Side-chain choices in a minibinder for a bacterial DUF1801 protein

This site on a bacterial DUF1801 domain-containing protein mixes nonpolar side chains with charged ones, many of them acidic. A binder must cover the greasy patches while leaving the polar groups either a partner or access to water. All structures and binding effects described here are computed, and none is measured.

Target sequence: MVKETDTYYLNISEPNRCTLLALRDVILDLDETIIEFLKHKIPCFEYGGKVFCYLWIDKETNKPCILMQEGKKLNHLDLEKTKHKQIEIFRINPNEDLPIKKIISVLNTGLEFLKKE

Starting 79-residue minibinder: VDPRYPTLRDLARDVLRHLERGFESHPERYDRLHRALRGYRGTPAGRRIHGLLFFARESEEAREELRAFLRAYLAQPPQ

This is the structural model for those sequences.
Amino acid sequence: MVKETDTYYLNISEPNRCTLLALRDVILDLDETIIEFLKHKIPCFEYGGKVFCYLWIDKETNKPCILMQEGKKLNHLDLEKTKHKQIEIFRINPNEDLPIKKIISVLNTGLEFLKKE
Amino acid sequence: VDPRYPTLRDLARDVLRHLERGFESHPERYDRLHRALRGYRGTPAGRRIHGLLFFARESEEAREELRAFLRAYLAQPPQ
């Protein structure tokens, strides 16, 4: 049985596909109540009914990214600003080891922010 | 890291063995292998094997790609 989100990943070329799947597993492992679905045609992850983050391929750089919904409010050193007022971005090099500690730090910061709201 | 698989190469050998014996219909074996691969998904090779295994239960194309990748990976000397 193919889920709608599985179809998204199936259509992504390597090395981006396996990188996004690894990031997906990291995100879902943070908390059992996080759910994944497509929003704006990309994977969206929610915690407690609130948008937490998205997974995205930046078409200009062809790199996997984590989009943090409340990024501007987090003031996390590893997040980059975007033209969006609130969303900030963490970019991944799919050809290198993942910076797992930094990724978990960014994600936990966002999750703790949502738990306080 | 699963103590049964102290290196990615050990895990890759077991994944290849199960694929070549046709064990993809045994969900508990796939779950164990997929879970063990979580410890290695930080590396490019570990991510590729993990991602291909994700689809291998239901796709012969993914199984063929995974076998080919595993054989190539194991033929190279350890890093």

Each step makes replacements in the binder and is compared with the parent sequence, the best design so far.

Q: Binder Arg47, in helix 3, lies against target Cys18, Ala22 and Leu98 and hydrogen-bonds to Thr19 and the backbone of Pro94 and Glu96. What does R47V do?

A: Predicted binding is about unchanged, so the parent stays. Valine keeps only the Cys18 and Ala22 contacts, but gains elsewhere, including a salt bridge from binder Arg38 to target Asp25, may compensate.

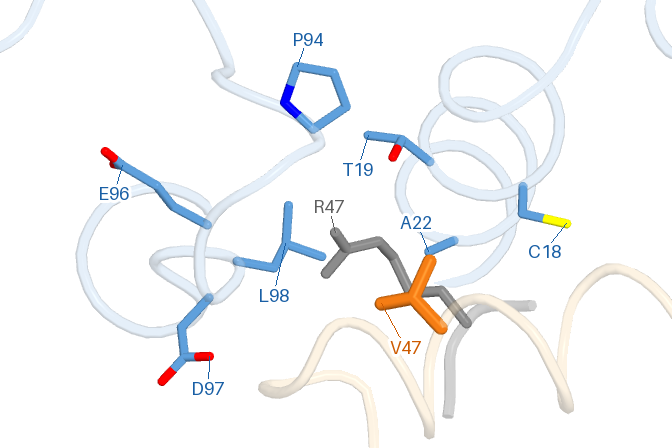
R47V near target Cys18, Ala22 and Leu98, with the old side chain gray, the new one orange and target residues blue. The close-ups each come from a single predicted structure, whose polar contacts are dashed; only those that persist from model to model count as bonds in the text.

Q: Binder Arg48 forms a salt bridge with target Glu14. What happens when R48E accompanies R47L?

A: The pair greatly underperforms in silico, with no reliable binding arrangement. Glutamate may repel Glu14, though the two effects cannot be separated.

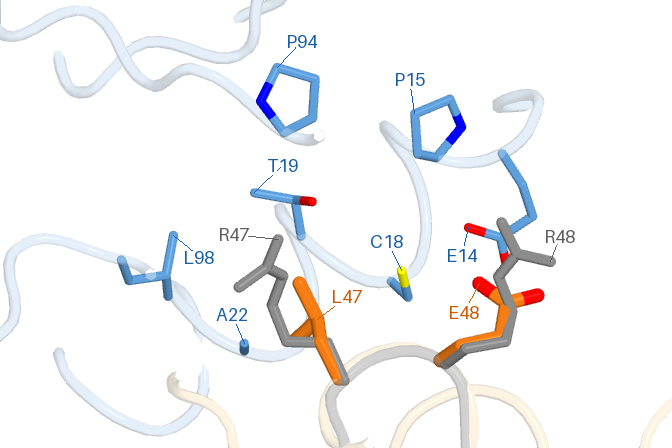
R47L and R48E, overlaid on the parent pose, near target Glu14, Cys18 and Ala22.

Q: What if R47M alone exchanges that hydrogen-bonding arginine for a flexible, nonpolar chain?

A: This is predicted to diminish binding sharply, and the binder cannot be placed with confidence. Lost hydrogen bonds are an incomplete explanation, since valine loses them too.

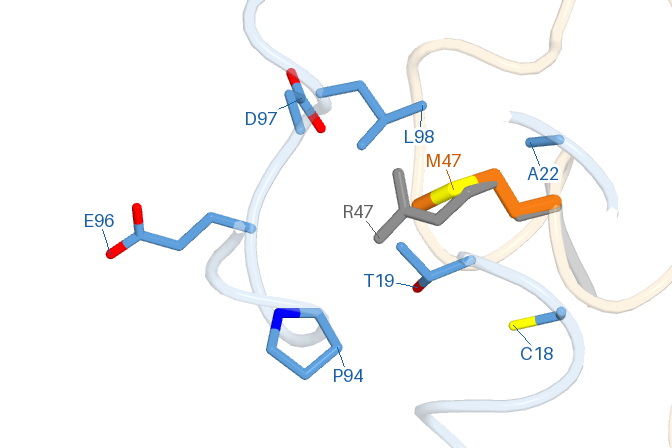
R47M beside target Cys18, Ala22 and Leu98.

Q: Binder Phe54, in helix 3, rests against target Asp6 and Leu21. How does F54Y fare?

A: It outperforms the parent in silico by a wide margin and is carried forward. Tyrosine hydrogen-bonds to target Asp6 and Arg24, so its added hydroxyl probably suits the polar rim of this patch.

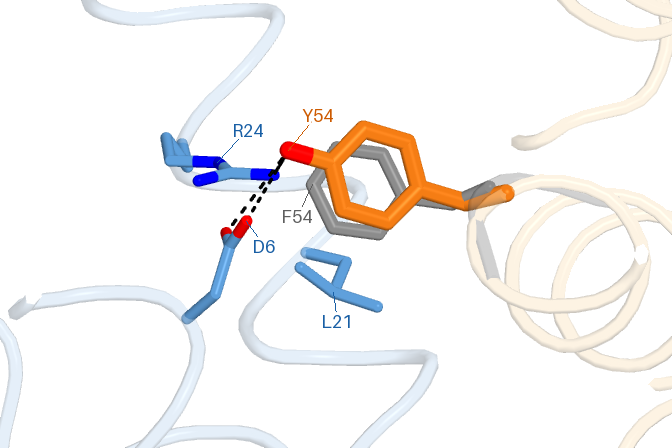
F54Y with target Asp6, Leu21 and Arg24.

Q: Binder Arg41, in a loop, forms salt bridges with target Asp25 and Asp29, while binder Tyr54 bonds to Asp6 and Arg24. What follows from R41H with Y54K?

A: The computed result is roughly level, and neither is kept. His41 contacts target Ala22 and Asp25, while Lys54 lies on Leu21, near the like charge of Arg24. A gain at one position could mask a loss at the other.

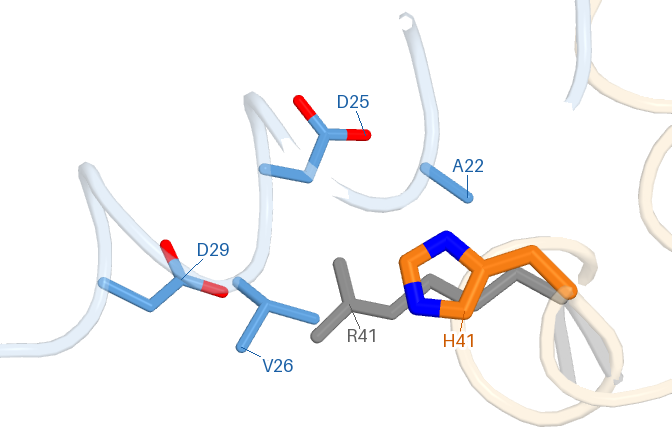
R41H near target Ala22, Asp25 and Asp29.

Q: Binder Gly42 shares a backbone hydrogen bond with target Leu98, which binder Arg47 also touches. What do G42Q and R47Y do together?

A: They are predicted to diminish binding severely, and no dependable complex emerges. The loop may need glycine's flexibility, or the ring may fit poorly.

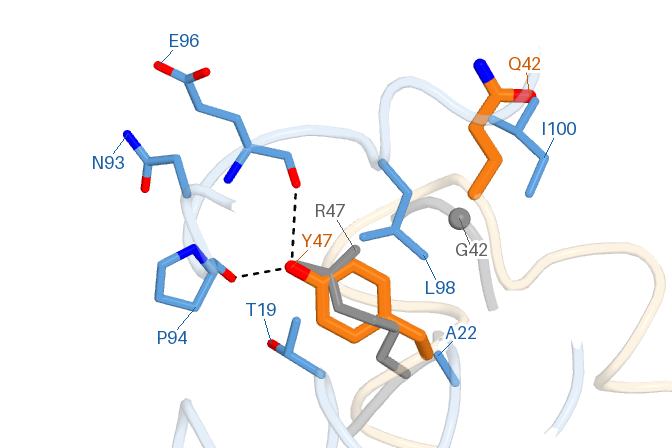
G42Q and R47Y near target Pro94, Glu96 and Leu98.

Q: Binder Phe55, in helix 3, covers target Asp6, Leu10 and Leu21. How does F55K fare alongside R47I?

A: This variant underperforms badly in silico, leaving its placement uncertain. Burying a charge among leucines could be costly, as could losing Arg47.

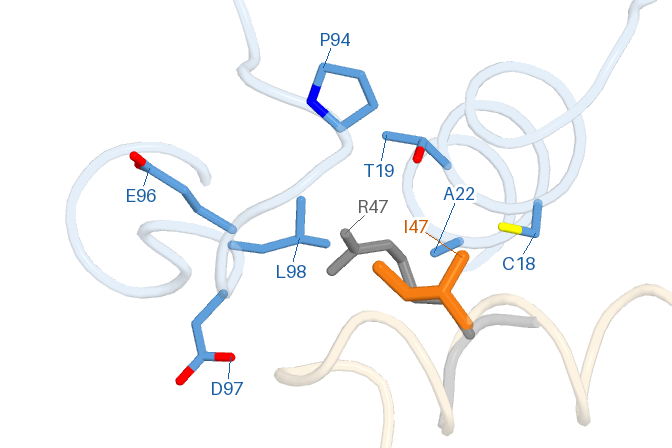
R47I, overlaid on the parent pose, near target Cys18, Ala22 and Leu98.

Q: Binder Arg38, in helix 2, pairs with target Asp29, as binder Arg48 does with Glu14. What comes of R38Y with R48I?

A: Predicted binding is greatly diminished. Tyr38 lies against target Asp25 and Ile48 against Cys18, which apparently cannot make up for both salt bridges. Binder Arg41 also loses target Asp29, and binder Tyr54 its bond to Arg24.

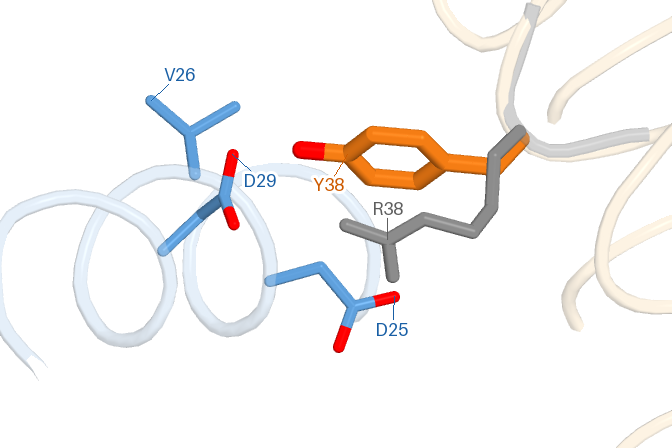
R38Y beside target Asp25, Val26 and Asp29.

Q: Binder His34, in helix 2, has no consistent contact with the target. What does H34R change?

A: Little changes in silico, and the parent stands. Arginine only grazes target Asp25, probably too lightly for its charge to help.

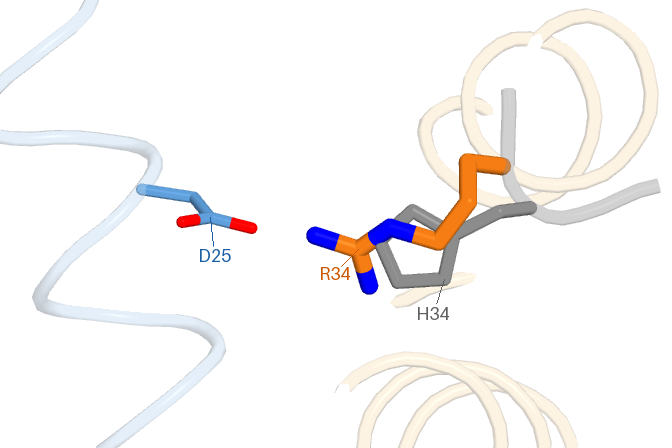
H34R near target Asp25.

Q: What happens when R48H alone replaces the arginine paired with target Glu14?

A: The replacement is predicted to diminish binding. Histidine scarcely reaches target Glu14 and Cys18, and binder Arg47 loses its bond to Thr19. Arginine's length and charge both seem useful here.

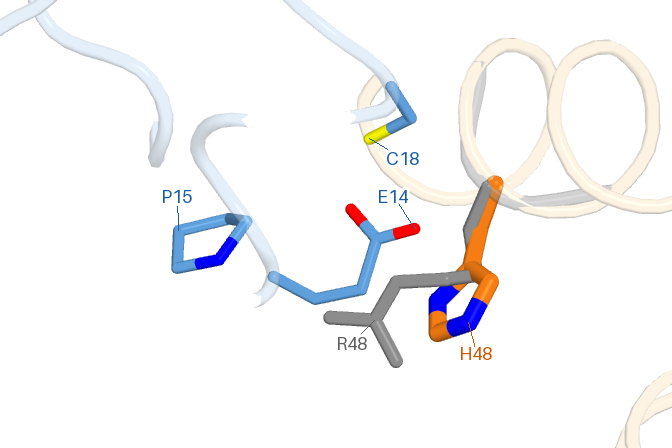
R48H with target Glu14, Pro15 and Cys18.

Q: Binder Arg38 pairs with target Asp29, and binder Phe55 covers Leu10 and Leu21. What is the effect of R38M with F55N?

A: In silico, the variant underperforms heavily and finds no convincing pose. Small, polar asparagine is plausibly a poor partner for leucines, although R38M may contribute.

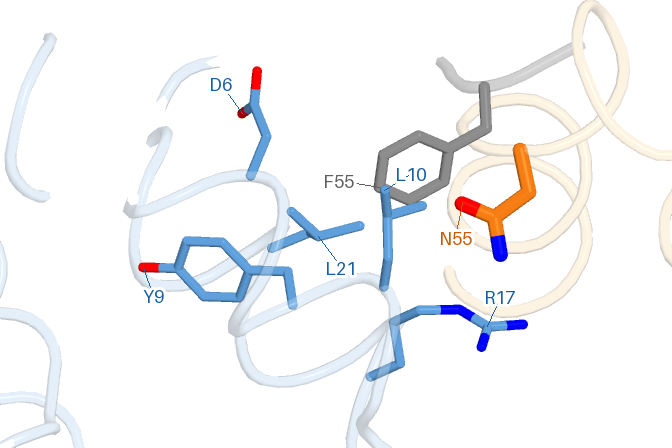
F55N near target Tyr9, Leu10 and Leu21.

Q: Binder Arg41 bridges to target Asp25 and Asp29, while binder Glu58, in helix 3, just brushes Met1 and Val2. How do R41I and E58V fare?

A: Together they are predicted to boost binding strongly, and both enter the parent sequence. Ile41 settles on target Ala22 and Val58 on Val2, while binder Phe55 gains target Tyr9. Nonpolar packing seems to outweigh the lost salt bridges, but neither replacement can be credited alone.

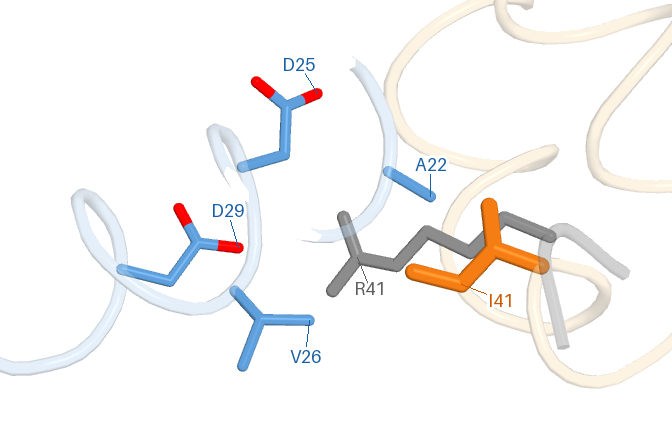
R41I beside target Ala22, Asp25 and Asp29.

Q: Binder Gly51, in helix 3, makes only glancing contact with target Cys18 and Leu21. What does G51S do?

A: It underperforms the parent in silico. Serine presses on Cys18, while binder Arg48 loses its salt bridge and binder Tyr54 and Phe55 lose some packing. Even a small side chain may push the helix away.

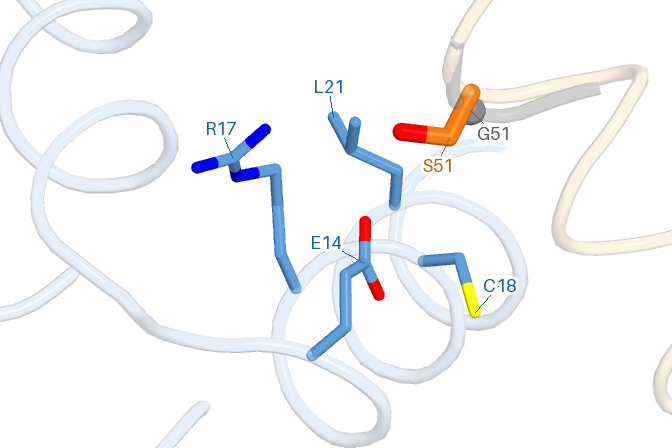
G51S near target Glu14, Cys18 and Leu21.

Q: Binder Phe55 now touches target Asp6, Tyr9, Leu10, Arg17 and Leu21. What follows from F55L?

A: Leucine is predicted to boost binding and is carried forward. It retains Leu10, Arg17 and Leu21, and binder Tyr54 regains its hydrogen bond to target Arg24. The smaller nonpolar side chain may let its neighbour sit better.

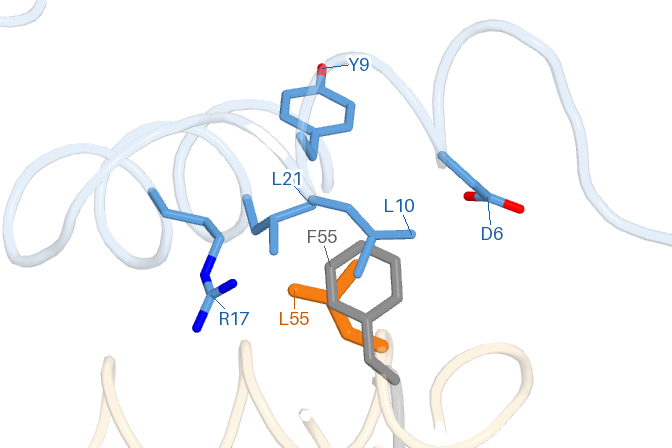
F55L with target Leu10, Arg17 and Leu21.

Q: Binder His34 now skims target Asp25, and binder Val58 contacts Val2 and Asp6. What about H34Y with V58F?

A: The pair roughly ties with the parent in silico and is set aside. Tyr34 hydrogen-bonds to Asp25 and Phe58 adds target Leu10, but binder Arg57 loses a salt bridge to Asp6, perhaps cancelling the gains.

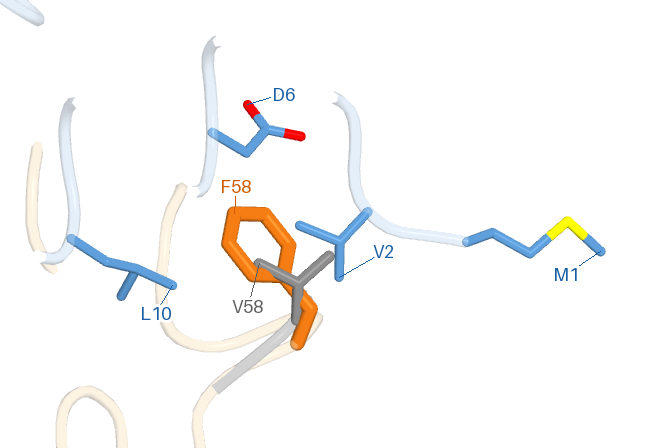
V58F near target Val2, Asp6 and Leu10.

Q: How does V58I fare at that same contact with target Val2 and Asp6?

A: Predicted binding holds steady, so valine stays. Isoleucine touches the same residues, suggesting that its extra carbon adds little.

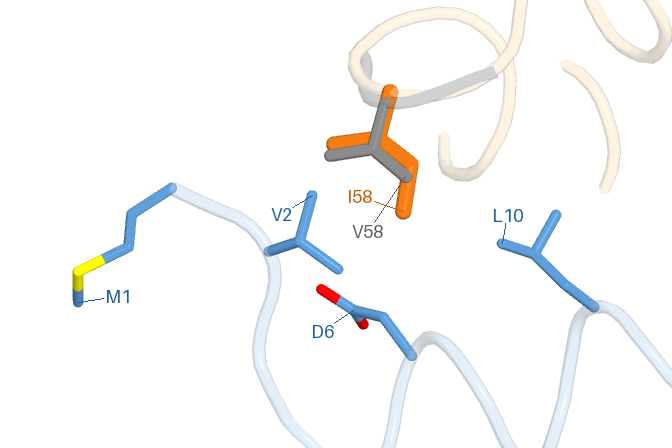
V58I beside target Val2 and Asp6.

Q: Binder Arg38 now lies on target Val26 while pairing with Asp29. What does R38S do?

A: The step is about neutral in silico and is not kept. Serine hydrogen-bonds to target Asp25 as binder His50 loses its own bond there. The Asp29 salt bridge appears dispensable in this parent.

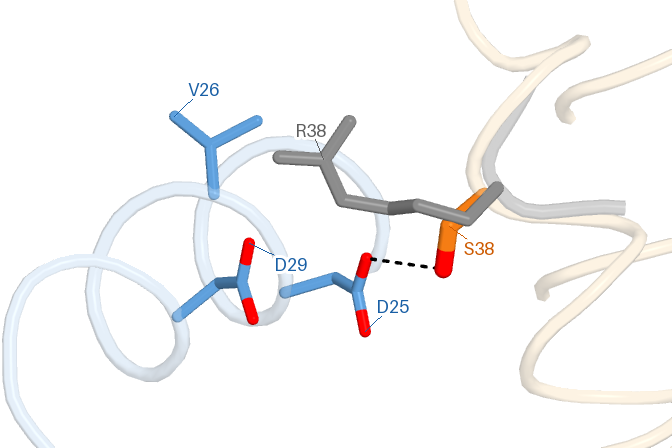
R38S with target Asp25, Val26 and Asp29.

The best design overall carries R41I, F54Y, F55L and E58V. It far outperforms the start in silico, with a confidently predicted interface.

Final sequence: VDPRYPTLRDLARDVLRHLERGFESHPERYDRLHRALRGYIGTPAGRRIHGLLYLARVSEEAREELRAFLRAYLAQPPQ

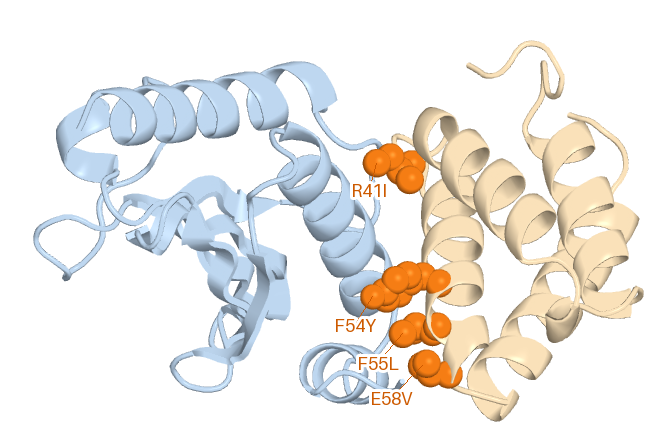
The final complex, with the target pale blue, the binder pale orange and side chains that differ from the start as orange spheres.

The predictions favor an interface carried by binder helix 3 and the preceding loop. They favor tyrosine at 54 to bond with target Asp6 and Arg24, leucine at 55 against Leu10 and Leu21, and arginine at 48 to pair with Glu14. Nonpolar side chains at binder positions 41 and 58 are favored as a pair, the first meeting target Ala22 and Ile100 and the second Val2. Binder Gly42 and Arg47 hold the backbone of the target loop spanning Pro94 to Leu98, although valine is tolerated at 47. Binder positions 34 and 38 allow some variation.

The predictions argue against methionine at 47, histidine at 48 and serine in place of Gly51. Polar residues at 55 and replacement of Gly42 also look risky, though that evidence comes only from paired replacements.